# Reading a nanobody interface with a PqqD family protein

An aspartate projects from a helix of the target, a PqqD family protein from Clostridia, beside a strand and a patch of hydrophobic side chains. The binder facing this site is a 125-residue nanobody.

Target sequence, possibly a single domain: MKIKDGFYMTEIGSDYVIIAGTPEAKKLFGGMLRLNETGAFLWKKLIDGATEEKLAAALAAEYGVSSEVSAKDTADFLGTIRSAGFVEE

Starting nanobody: DVQLVESGGGLVQPGGSLRLSCAASGRTSSSAVMGWFRQAPGKEREFVVAIGKHFTFSDAVSLEGRFTISRDNAKNTVYLQINSLRPEDTAVYYCASAESLGLGDMRRPGYWDYWGQGTLVTVSS

Here is the predicted structure of the unmutated complex.
């Protein structure tokens, strides 16, 4: 799974904002998604495509959390951005 | 299972500010997605903003930067700060919570599992 084309990340202060940068993306999403540091970390891994399992492993390694916590956080994040319409596949 | 109680609504003048609160009780998770909807007289309930562990998400109505969502996990409470209030913001504001992640569109009411009773915000003209 990966992020749909046309969505770009910019940094504002300590937050990360996802912007629709093409007319097609703006039709899909006319609002704003703000990510914290960990959300931005997962988003960056999804730009080129990743499996849920690879994302959970990367989150656990980067932030030193258990595999169980990482798996749940990753699943919740993916479910949310899928429900918001950002994910292809 | 989950009860949501909104508070903080009231009468304000244009240009004023309000902070709405949504206290959650029952079986809640810190990973649950919380959100705010509003319903103006004679209109359908519309999505305003959502907050999860790693994100906040708003639709076009929040692009003006006047609505800010925040969360206090220790109190199981979500806040909606509304600044620069306009008469068009007059509505009943509903808090919602979702446990069924990854199914459906969170901008639609049917995505959300639990709802509060609402708090009225009236902006004088």
């Amino acid at each position: 799974m990966k992020i749909k084309d046309g969505f770009y990340m910019t940094e504002i202060g300590s937050d990360y904002v996802i912007i629709a940068g093409t007319p097609e993306a703006k039709k899909l999403f006319g609002g704003m998604l703000r990510l914290n540091e960990t959300g931005a970390f997962l988003w960056k891994k999804l730009i080129d495509g990743a499996t849920e399992e690879k994302l959970a492993a990367a989150l656990a390694a980067e932030y030193g959390v258990s595999s169980e916590v990482s798996a749940k956080d990753t699943a919740d994040f993916l479910g949310t951005i899928r429900s918001a319409g950002f994910v292809e596949e | 299972d989950v009860q949501l109680v909104e508070s903080g609504g009231g009468l304000v003048q244009p240009g004023g500010s309000l902070r709405l609160s949504c206290a959650a009780s029952g079986r809640t998770s810190s990973s649950a997605v919380m959100g705010w909807f509003r319903q103006a007289p004679g209109k359908e309930r519309e999505f305003v903003v959502a907050i999860g562990k790693h994100f906040t998400f708003s639709d076009a109505v929040s692009l003006e930067g006047r609505f800010t969502i925040s969360r206090d996990n220790a109190k199981n409470t979500v806040y909606l700060q509304i600044n620069s209030l306009r008469p068009e913001d007059t509505a009943v504001y509903y808090c919602a919570s979702a446990e069924s992640l990854g199914l459906g569109d969170m901008r639609r009411p049917g995505y959300w599992d639990y709802w509060g009773q609402g708090t009225l915000v009236t902006v004088s003209s």

Every structure here is modelled, and every change in binding is a computed estimate, not a measurement. Numbering is sequential along each chain and follows no antibody scheme. Residues belong to the nanobody unless identified as the target's. Each trial mutates the parent, meaning the best design so far.

At the start, CDR2 pairs its backbone with the target's Met32, Arg34 and Asn36, and Lys53 forms a salt bridge with that aspartate, the target's Asp73. CDR1 and CDR3 meet the same helix farther along.

## The hydrophobic patch and surrounding loops

Q: What follows from mutating Phe55 to Asp in CDR2 and Asp105 to Ser in CDR3?

A: The variant ranks far worse, and its placement on the target is uncertain. Phe55 rests against the target's Leu33 and Thr80, whereas Asp105 only grazes the target's Ser83. Burying a charge at 55 is the likelier problem, though neither mutation is isolated.

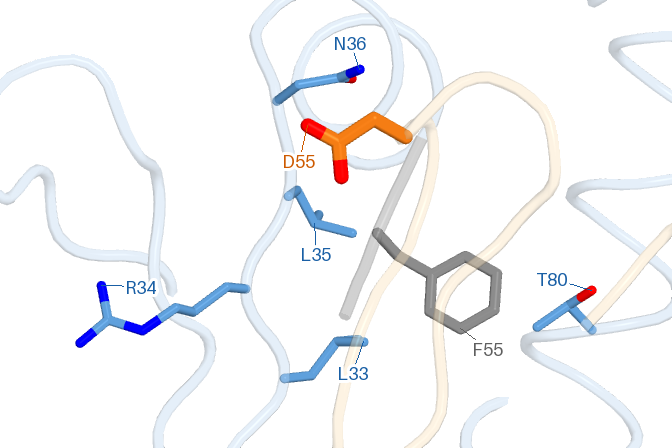
Phe55 to Asp near the target's Leu33 and Thr80, with the old side chain gray, the new one orange and target residues blue. Here and below, any dashes link polar atoms that lie close in one sampled model; the text goes by what most predictions agree on, which may be fewer bonds.

Q: How does Ser29 to Ile in CDR1 fare?

A: Predicted affinity holds level, so the parent stays. Neither side chain makes lasting contact with the target.

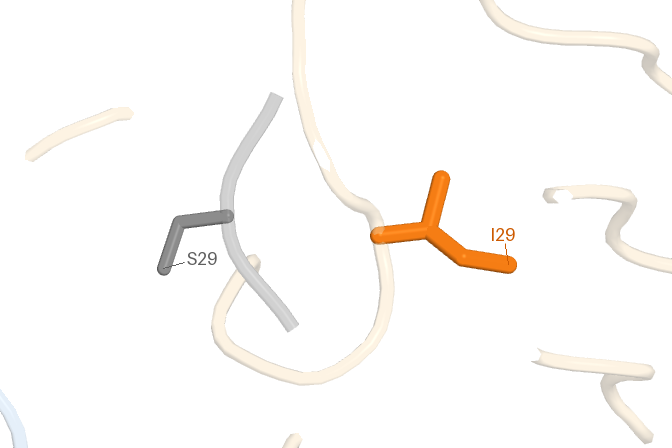
Ser29 to Ile, with no target residue near enough to draw.

Q: What does Phe57 to Leu do in CDR2?

A: It is predicted to boost binding and becomes the parent. Leucine keeps the ring's contacts with the target's Phe29, Leu33 and Phe86, giving up Ala84. His54 gains a hydrogen bond to the target's Asp73, and Met106 replaces Gly104 in bonding to the target's Ser83. A smaller hydrophobe may let both loops settle more closely.

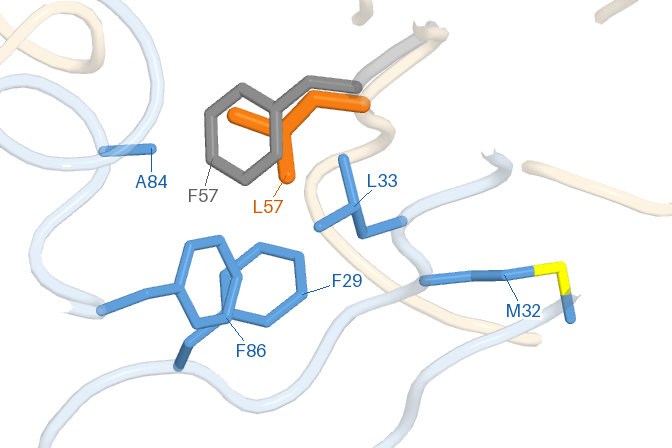
Phe57 to Leu among the target's Phe29, Leu33, Ala84 and Phe86.

Q: What about Ser100 to Thr, Leu103 to His and Met106 to Pro, all in CDR3?

A: The trio underperforms in silico and is dropped. Met106 lies against the target's Thr80, Ser83 and Ala84, while proline merely skims Thr80. Proline also lacks an amide hydrogen, and the backbone bond from 106 to the target's Ser83 disappears. The other positions make little contact, so 106 is the main suspect.

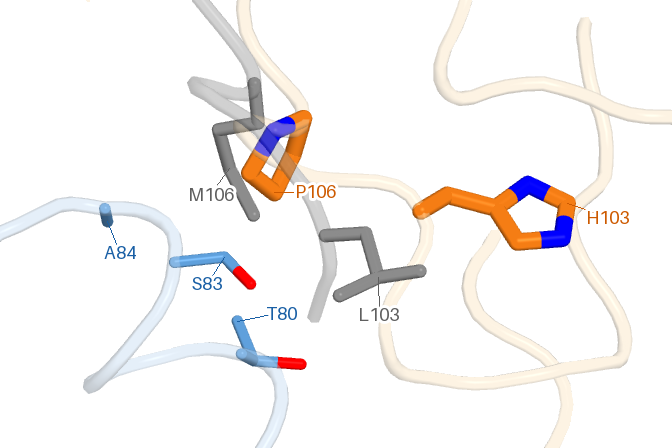
Met106 to Pro and Leu103 to His, with the target's Thr80, Ser83 and Ala84.

Q: How do Ser31 to Phe, Asp59 to Phe and Ser100 to Tyr compare with the parent?

A: They rank far worse, leaving no reliable binding arrangement. The original residues, one in each CDR, only brush the target. Rings may crowd these margins, but the responsible position is unknown.

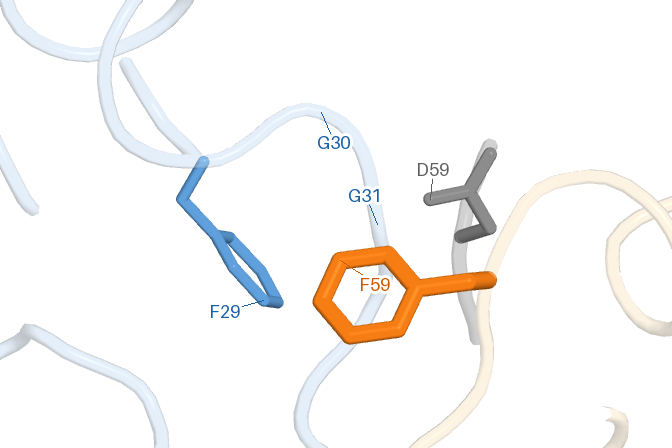
Asp59 to Phe beside the target's Phe29, Gly30 and Gly31.

Q: What comes of Leu57 to Lys, Gly104 to Tyr and Asp105 to Ser?

A: Predicted affinity falls, and the parent stands. Lysine hydrogen-bonds to the backbone of the target's Gly30 but loses its Phe29 and Phe86. Tyr104 finds the target's Leu28 and Ala84, which apparently cannot compensate. A charge probably suits this oily patch poorly.

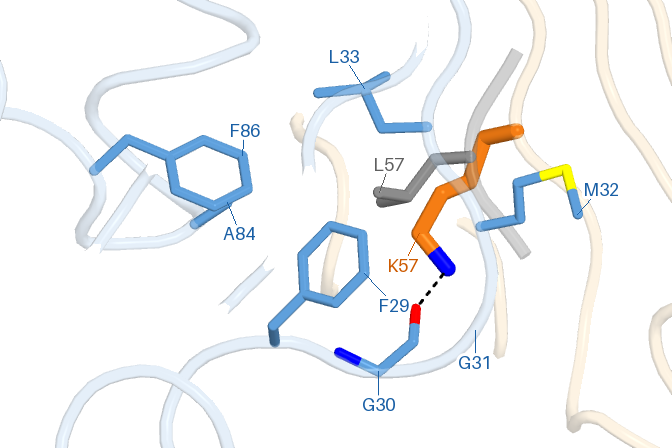
Leu57 to Lys with the target's Phe29, Gly30, Leu33 and Phe86.

Q: And Gly104 to Ala alone?

A: It ranks level with the parent and is not kept. Alanine presses against the target's Ser83 and hydrogen-bonds to it, and Leu103 gains contacts. His54, however, loses bonds to the target's Asn36 and Asp73, so the changes may cancel.

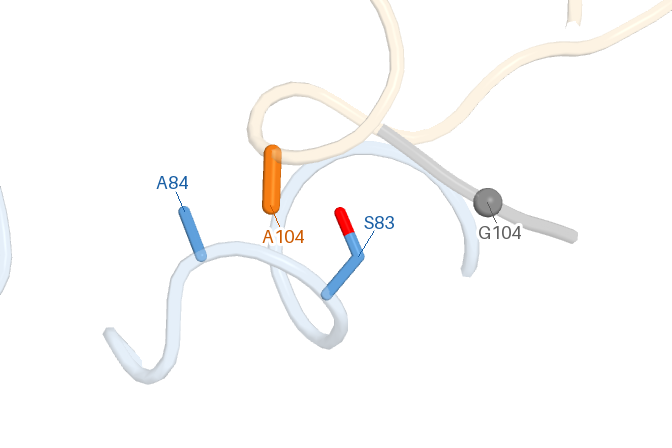
Gly104 to Ala beside the target's Ser83 and Ala84.

Q: What happens with Phe55 to Asp and Ser100 to Ile?

A: The pair is predicted to diminish binding sharply, and the complex cannot be modelled with confidence. Asp55 is shared with the first trial, strengthening the inference that a carboxylate cannot replace a hydrophobe against the target's Leu33.

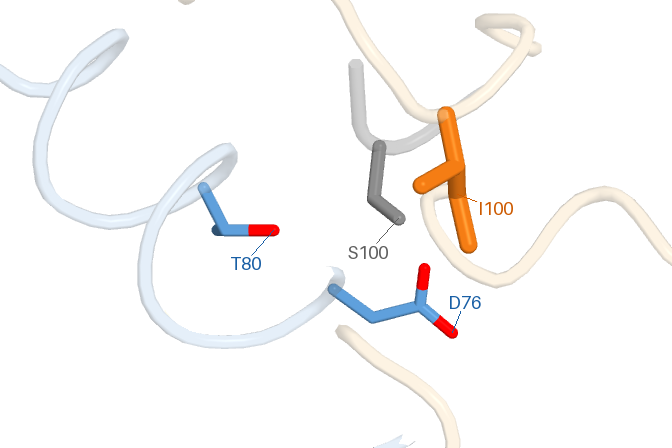
Ser100 to Ile near the target's Asp76 and Thr80.

## The pocket beside Asp73 and the helix face

Q: How do His54 to Tyr, Leu101 to Asn and Arg107 to Leu perform?

A: They outperform the parent in silico, and all three carry forward. Tyr54 occupies histidine's pocket among the target's Asn36, Thr38, Gly39, Asp73 and Phe77. Asn101 just reaches the target's Gly79, and Leu107 keeps arginine's contact with the target's Phe29 while losing its bond to Ala84. Ser100 gains a hydrogen bond to the target's Thr80. No single mutation can yet be credited.

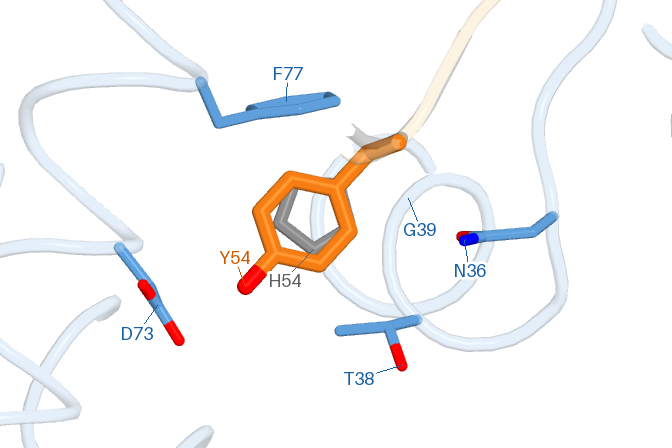
His54 to Tyr among the target's Asn36, Thr38, Gly39, Asp73 and Phe77.

Q: What is the effect of Val33 to Gly in CDR1 with Gly102 to Glu in CDR3?

A: The variant ranks worse and is set aside. Both positions lose their faint contact with the helix, and Ser100 loses its bond to the target's Thr80. Moving a glycine from one loop to another may alter their shapes.

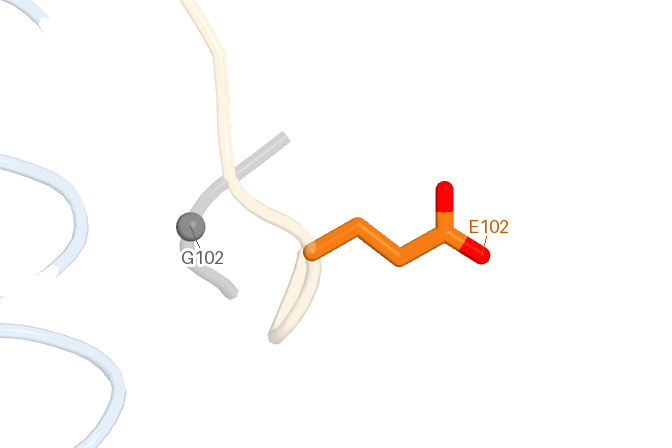
Gly102 to Glu, with no target residue within drawing range.

Q: Where do Tyr54 to His and Asp105 to Gly leave the design?

A: Predicted affinity falls steeply. Histidine keeps the backbone bond to the target's Asn36 but covers less of the pocket. Position 105 hardly meets the target either way, yet Leu57 loses the target's Phe86 and Met106 its bond to Ser83. Either mutation could be responsible.

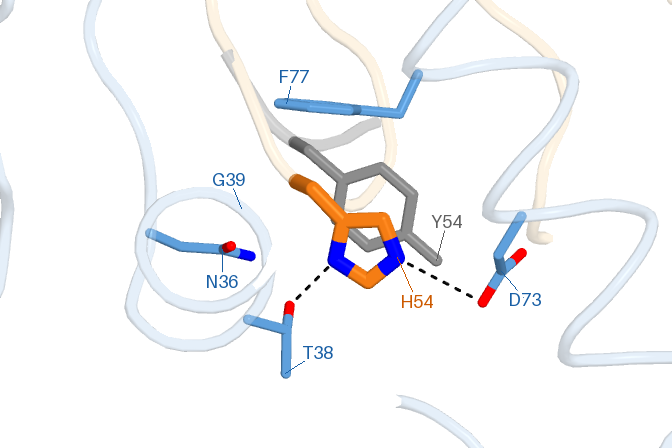
Tyr54 to His with the target's Asn36, Thr38, Asp73 and Phe77.

Q: What results from Ser100 to Lys, Gly104 to Ser and Tyr111 to Arg?

A: These CDR3 mutations are predicted to diminish binding. Lys100 gives up serine's bond to the target's Thr80 and approaches its Lys72, a like charge. Arg111 loses tyrosine's contact with the target's Ser83, and Met106 lets go of that residue too, suggesting a looser loop.

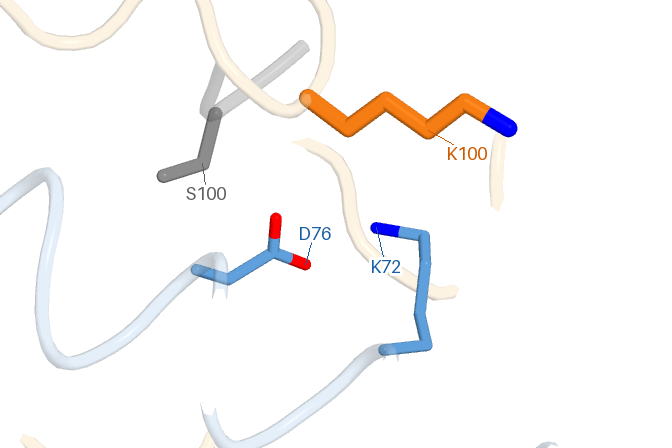
Ser100 to Lys near the target's Lys72 and Asp76.

Q: How does the design respond to Val33 to Tyr and Lys53 to Phe?

A: It underperforms badly in silico. Phenylalanine cannot form lysine's salt bridge with the target's Asp73. Tyr33 hydrogen-bonds to that aspartate instead, but the nanobody shifts and Ser31 loses its bond to the target's Asp76. Lost charge pairing and added bulk may both contribute.

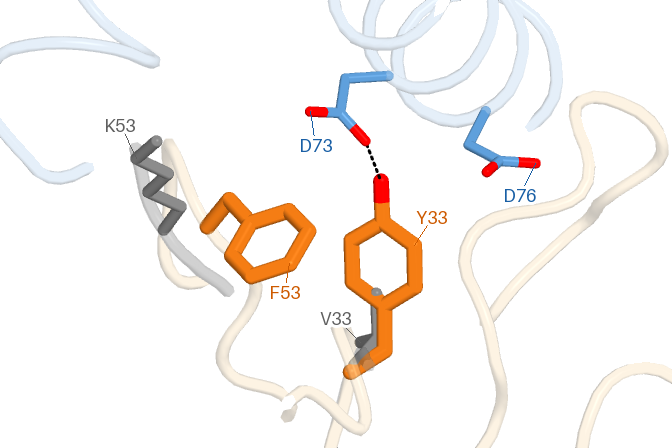
Val33 to Tyr and Lys53 to Phe facing the target's Asp73 and Asp76.

Q: What do Tyr54 to Gly, Phe55 to Tyr and Gly102 to Leu produce?

A: The result ranks far worse. Gly54 retains only the backbone bond to the target's Asn36, leaving the pocket empty. Tyr55 preserves phenylalanine's contacts and adds a hydrogen bond to the target's Thr80, so the missing ring at 54 is a plausible cause, although Leu102 may contribute.

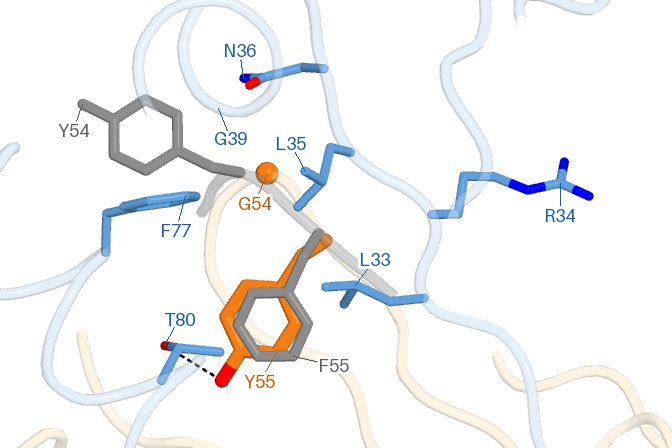
Tyr54 to Gly and Phe55 to Tyr with the target's Leu33, Asn36, Phe77 and Thr80.

## The strand and the helix

Q: What about Thr56 to Gln, Asp105 to Asn and Leu107 to Trp?

A: Predicted affinity is essentially unchanged, and the parent remains. Position 56 bonds to the target's Arg34 through backbone atoms, which glutamine supplies equally well. Trp107 adds contact with the target's Ala84 without evident benefit.

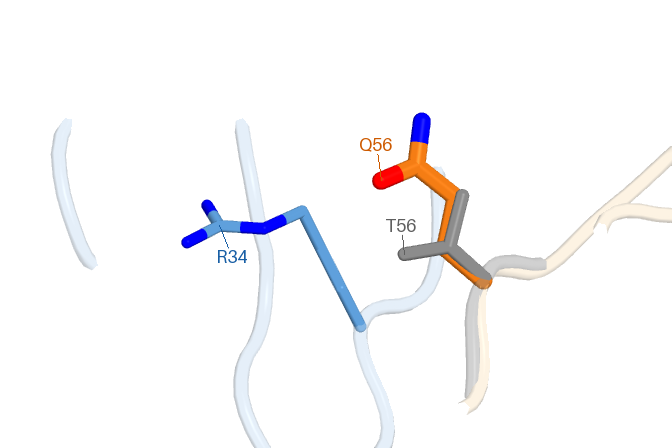
Thr56 to Gln beside the target's Arg34.

Q: How do Leu103 to Val, Asp105 to Gln and Tyr111 to Arg rank?

A: They rank alongside the parent and are not adopted. Arg111 keeps only a glancing contact with the target's Ser83, while Ser100 rearranges its bonds to the helix. Arg111 alone therefore probably does not explain the earlier loss with Lys100 and Ser104.

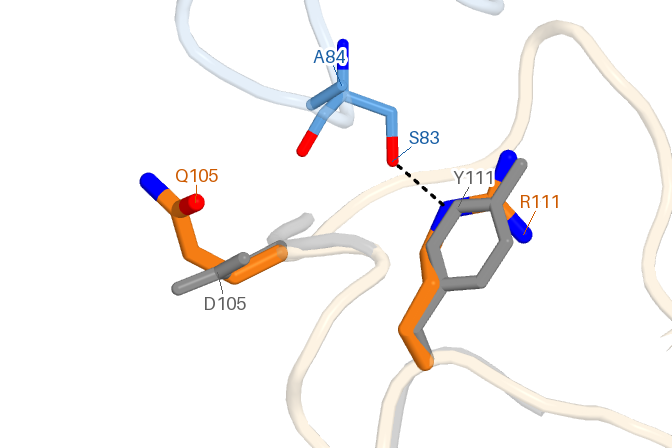
Tyr111 to Arg and Asp105 to Gln near the target's Ser83 and Ala84.

Q: What does Tyr54 to His do by itself?

A: It matches the parent in silico, so tyrosine stays. Histidine contacts the target's Asn36 and Thr38 but not Asp73 or Phe77. The earlier steep fall thus points to Gly105, alone or combined with His54, perhaps through added loop flexibility.

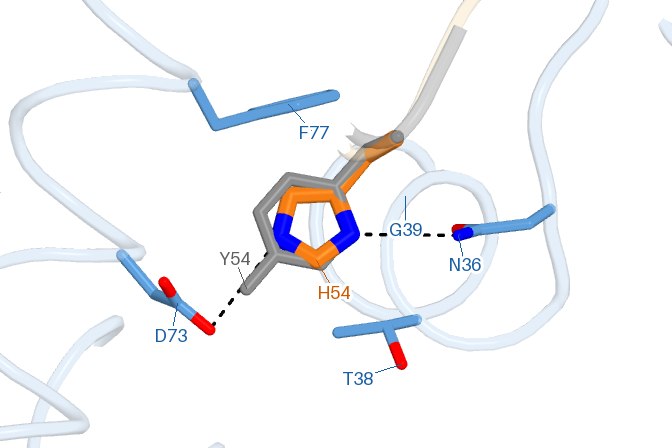
Tyr54 to His among the target's Asn36, Thr38, Asp73 and Phe77.

Q: What follows from Tyr54 to Phe with Phe55 to Leu?

A: Predicted affinity rises, making this the parent. Phe54 fills much the same pocket without tyrosine's hydrogen bond to the target's Asp73, so that bond appears dispensable. Leu55 keeps the target's Leu33 and Thr80 and also reaches its Leu35. The branched side chain may fit better, though the mutations are not separated.

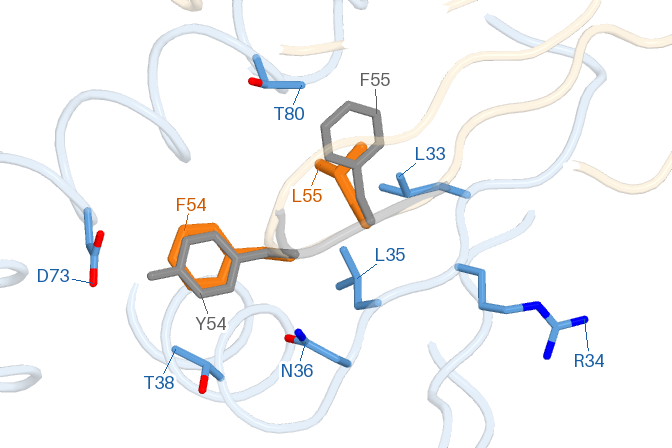
Tyr54 to Phe and Phe55 to Leu with the target's Leu33, Leu35, Asn36 and Thr80.

Q: What does Asn101 to Leu do in CDR3?

A: It is predicted to diminish binding greatly and is dropped. Both residues only skim the helix, so direct contacts do not explain this. Leu57 loses the target's Phe86 and Met106 its Thr80, hinting that asparagine supports the loop arrangement. It may also have helped in the trial that introduced it.

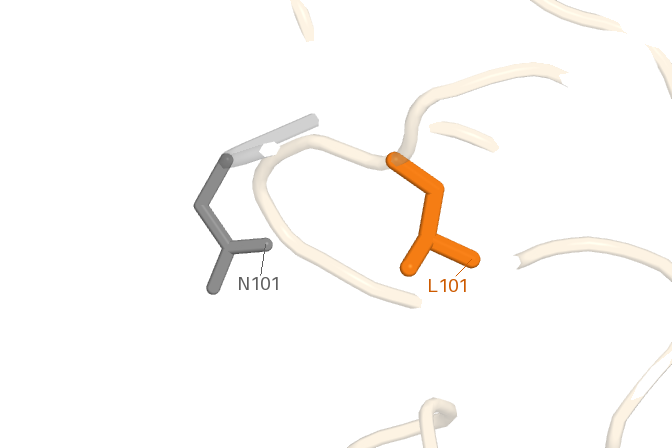
Asn101 to Leu, with no target residue close enough to show.

## The whole interface

The best design carries Phe54, Leu55, Leu57, Asn101 and Leu107. It ranks far better than the start, with a confidently modelled interface.

Final nanobody: DVQLVESGGGLVQPGGSLRLSCAASGRTSSSAVMGWFRQAPGKEREFVVAIGKFLTLSDAVSLEGRFTISRDNAKNTVYLQINSLRPEDTAVYYCASAESNGLGDMLRPGYWDYWGQGTLVTVSS

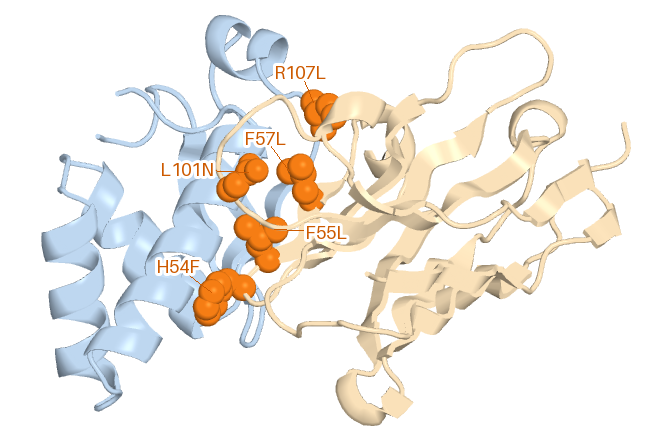
The final complex, with the target pale blue, the nanobody pale orange and side chains that differ from the start as orange spheres.

The predictions favor a CDR2 whose backbone at 54, 56 and 58 pairs with the target's Asn36, Arg34 and Met32. They favor a ring at 54 and leucines at 55 and 57 around the target's Leu33. Along the helix, they support keeping Lys53 opposite the target's Asp73, small serines at 31 and 100, asparagine at 101, and Met106 against the target's Thr80, Ser83 and Ala84.

Leucine at 101 is disfavored by itself. Combined mutations also suggest avoiding charge at 55 or 57, glycine at 54 or 105, proline at 106, and losing the positive charge at 53.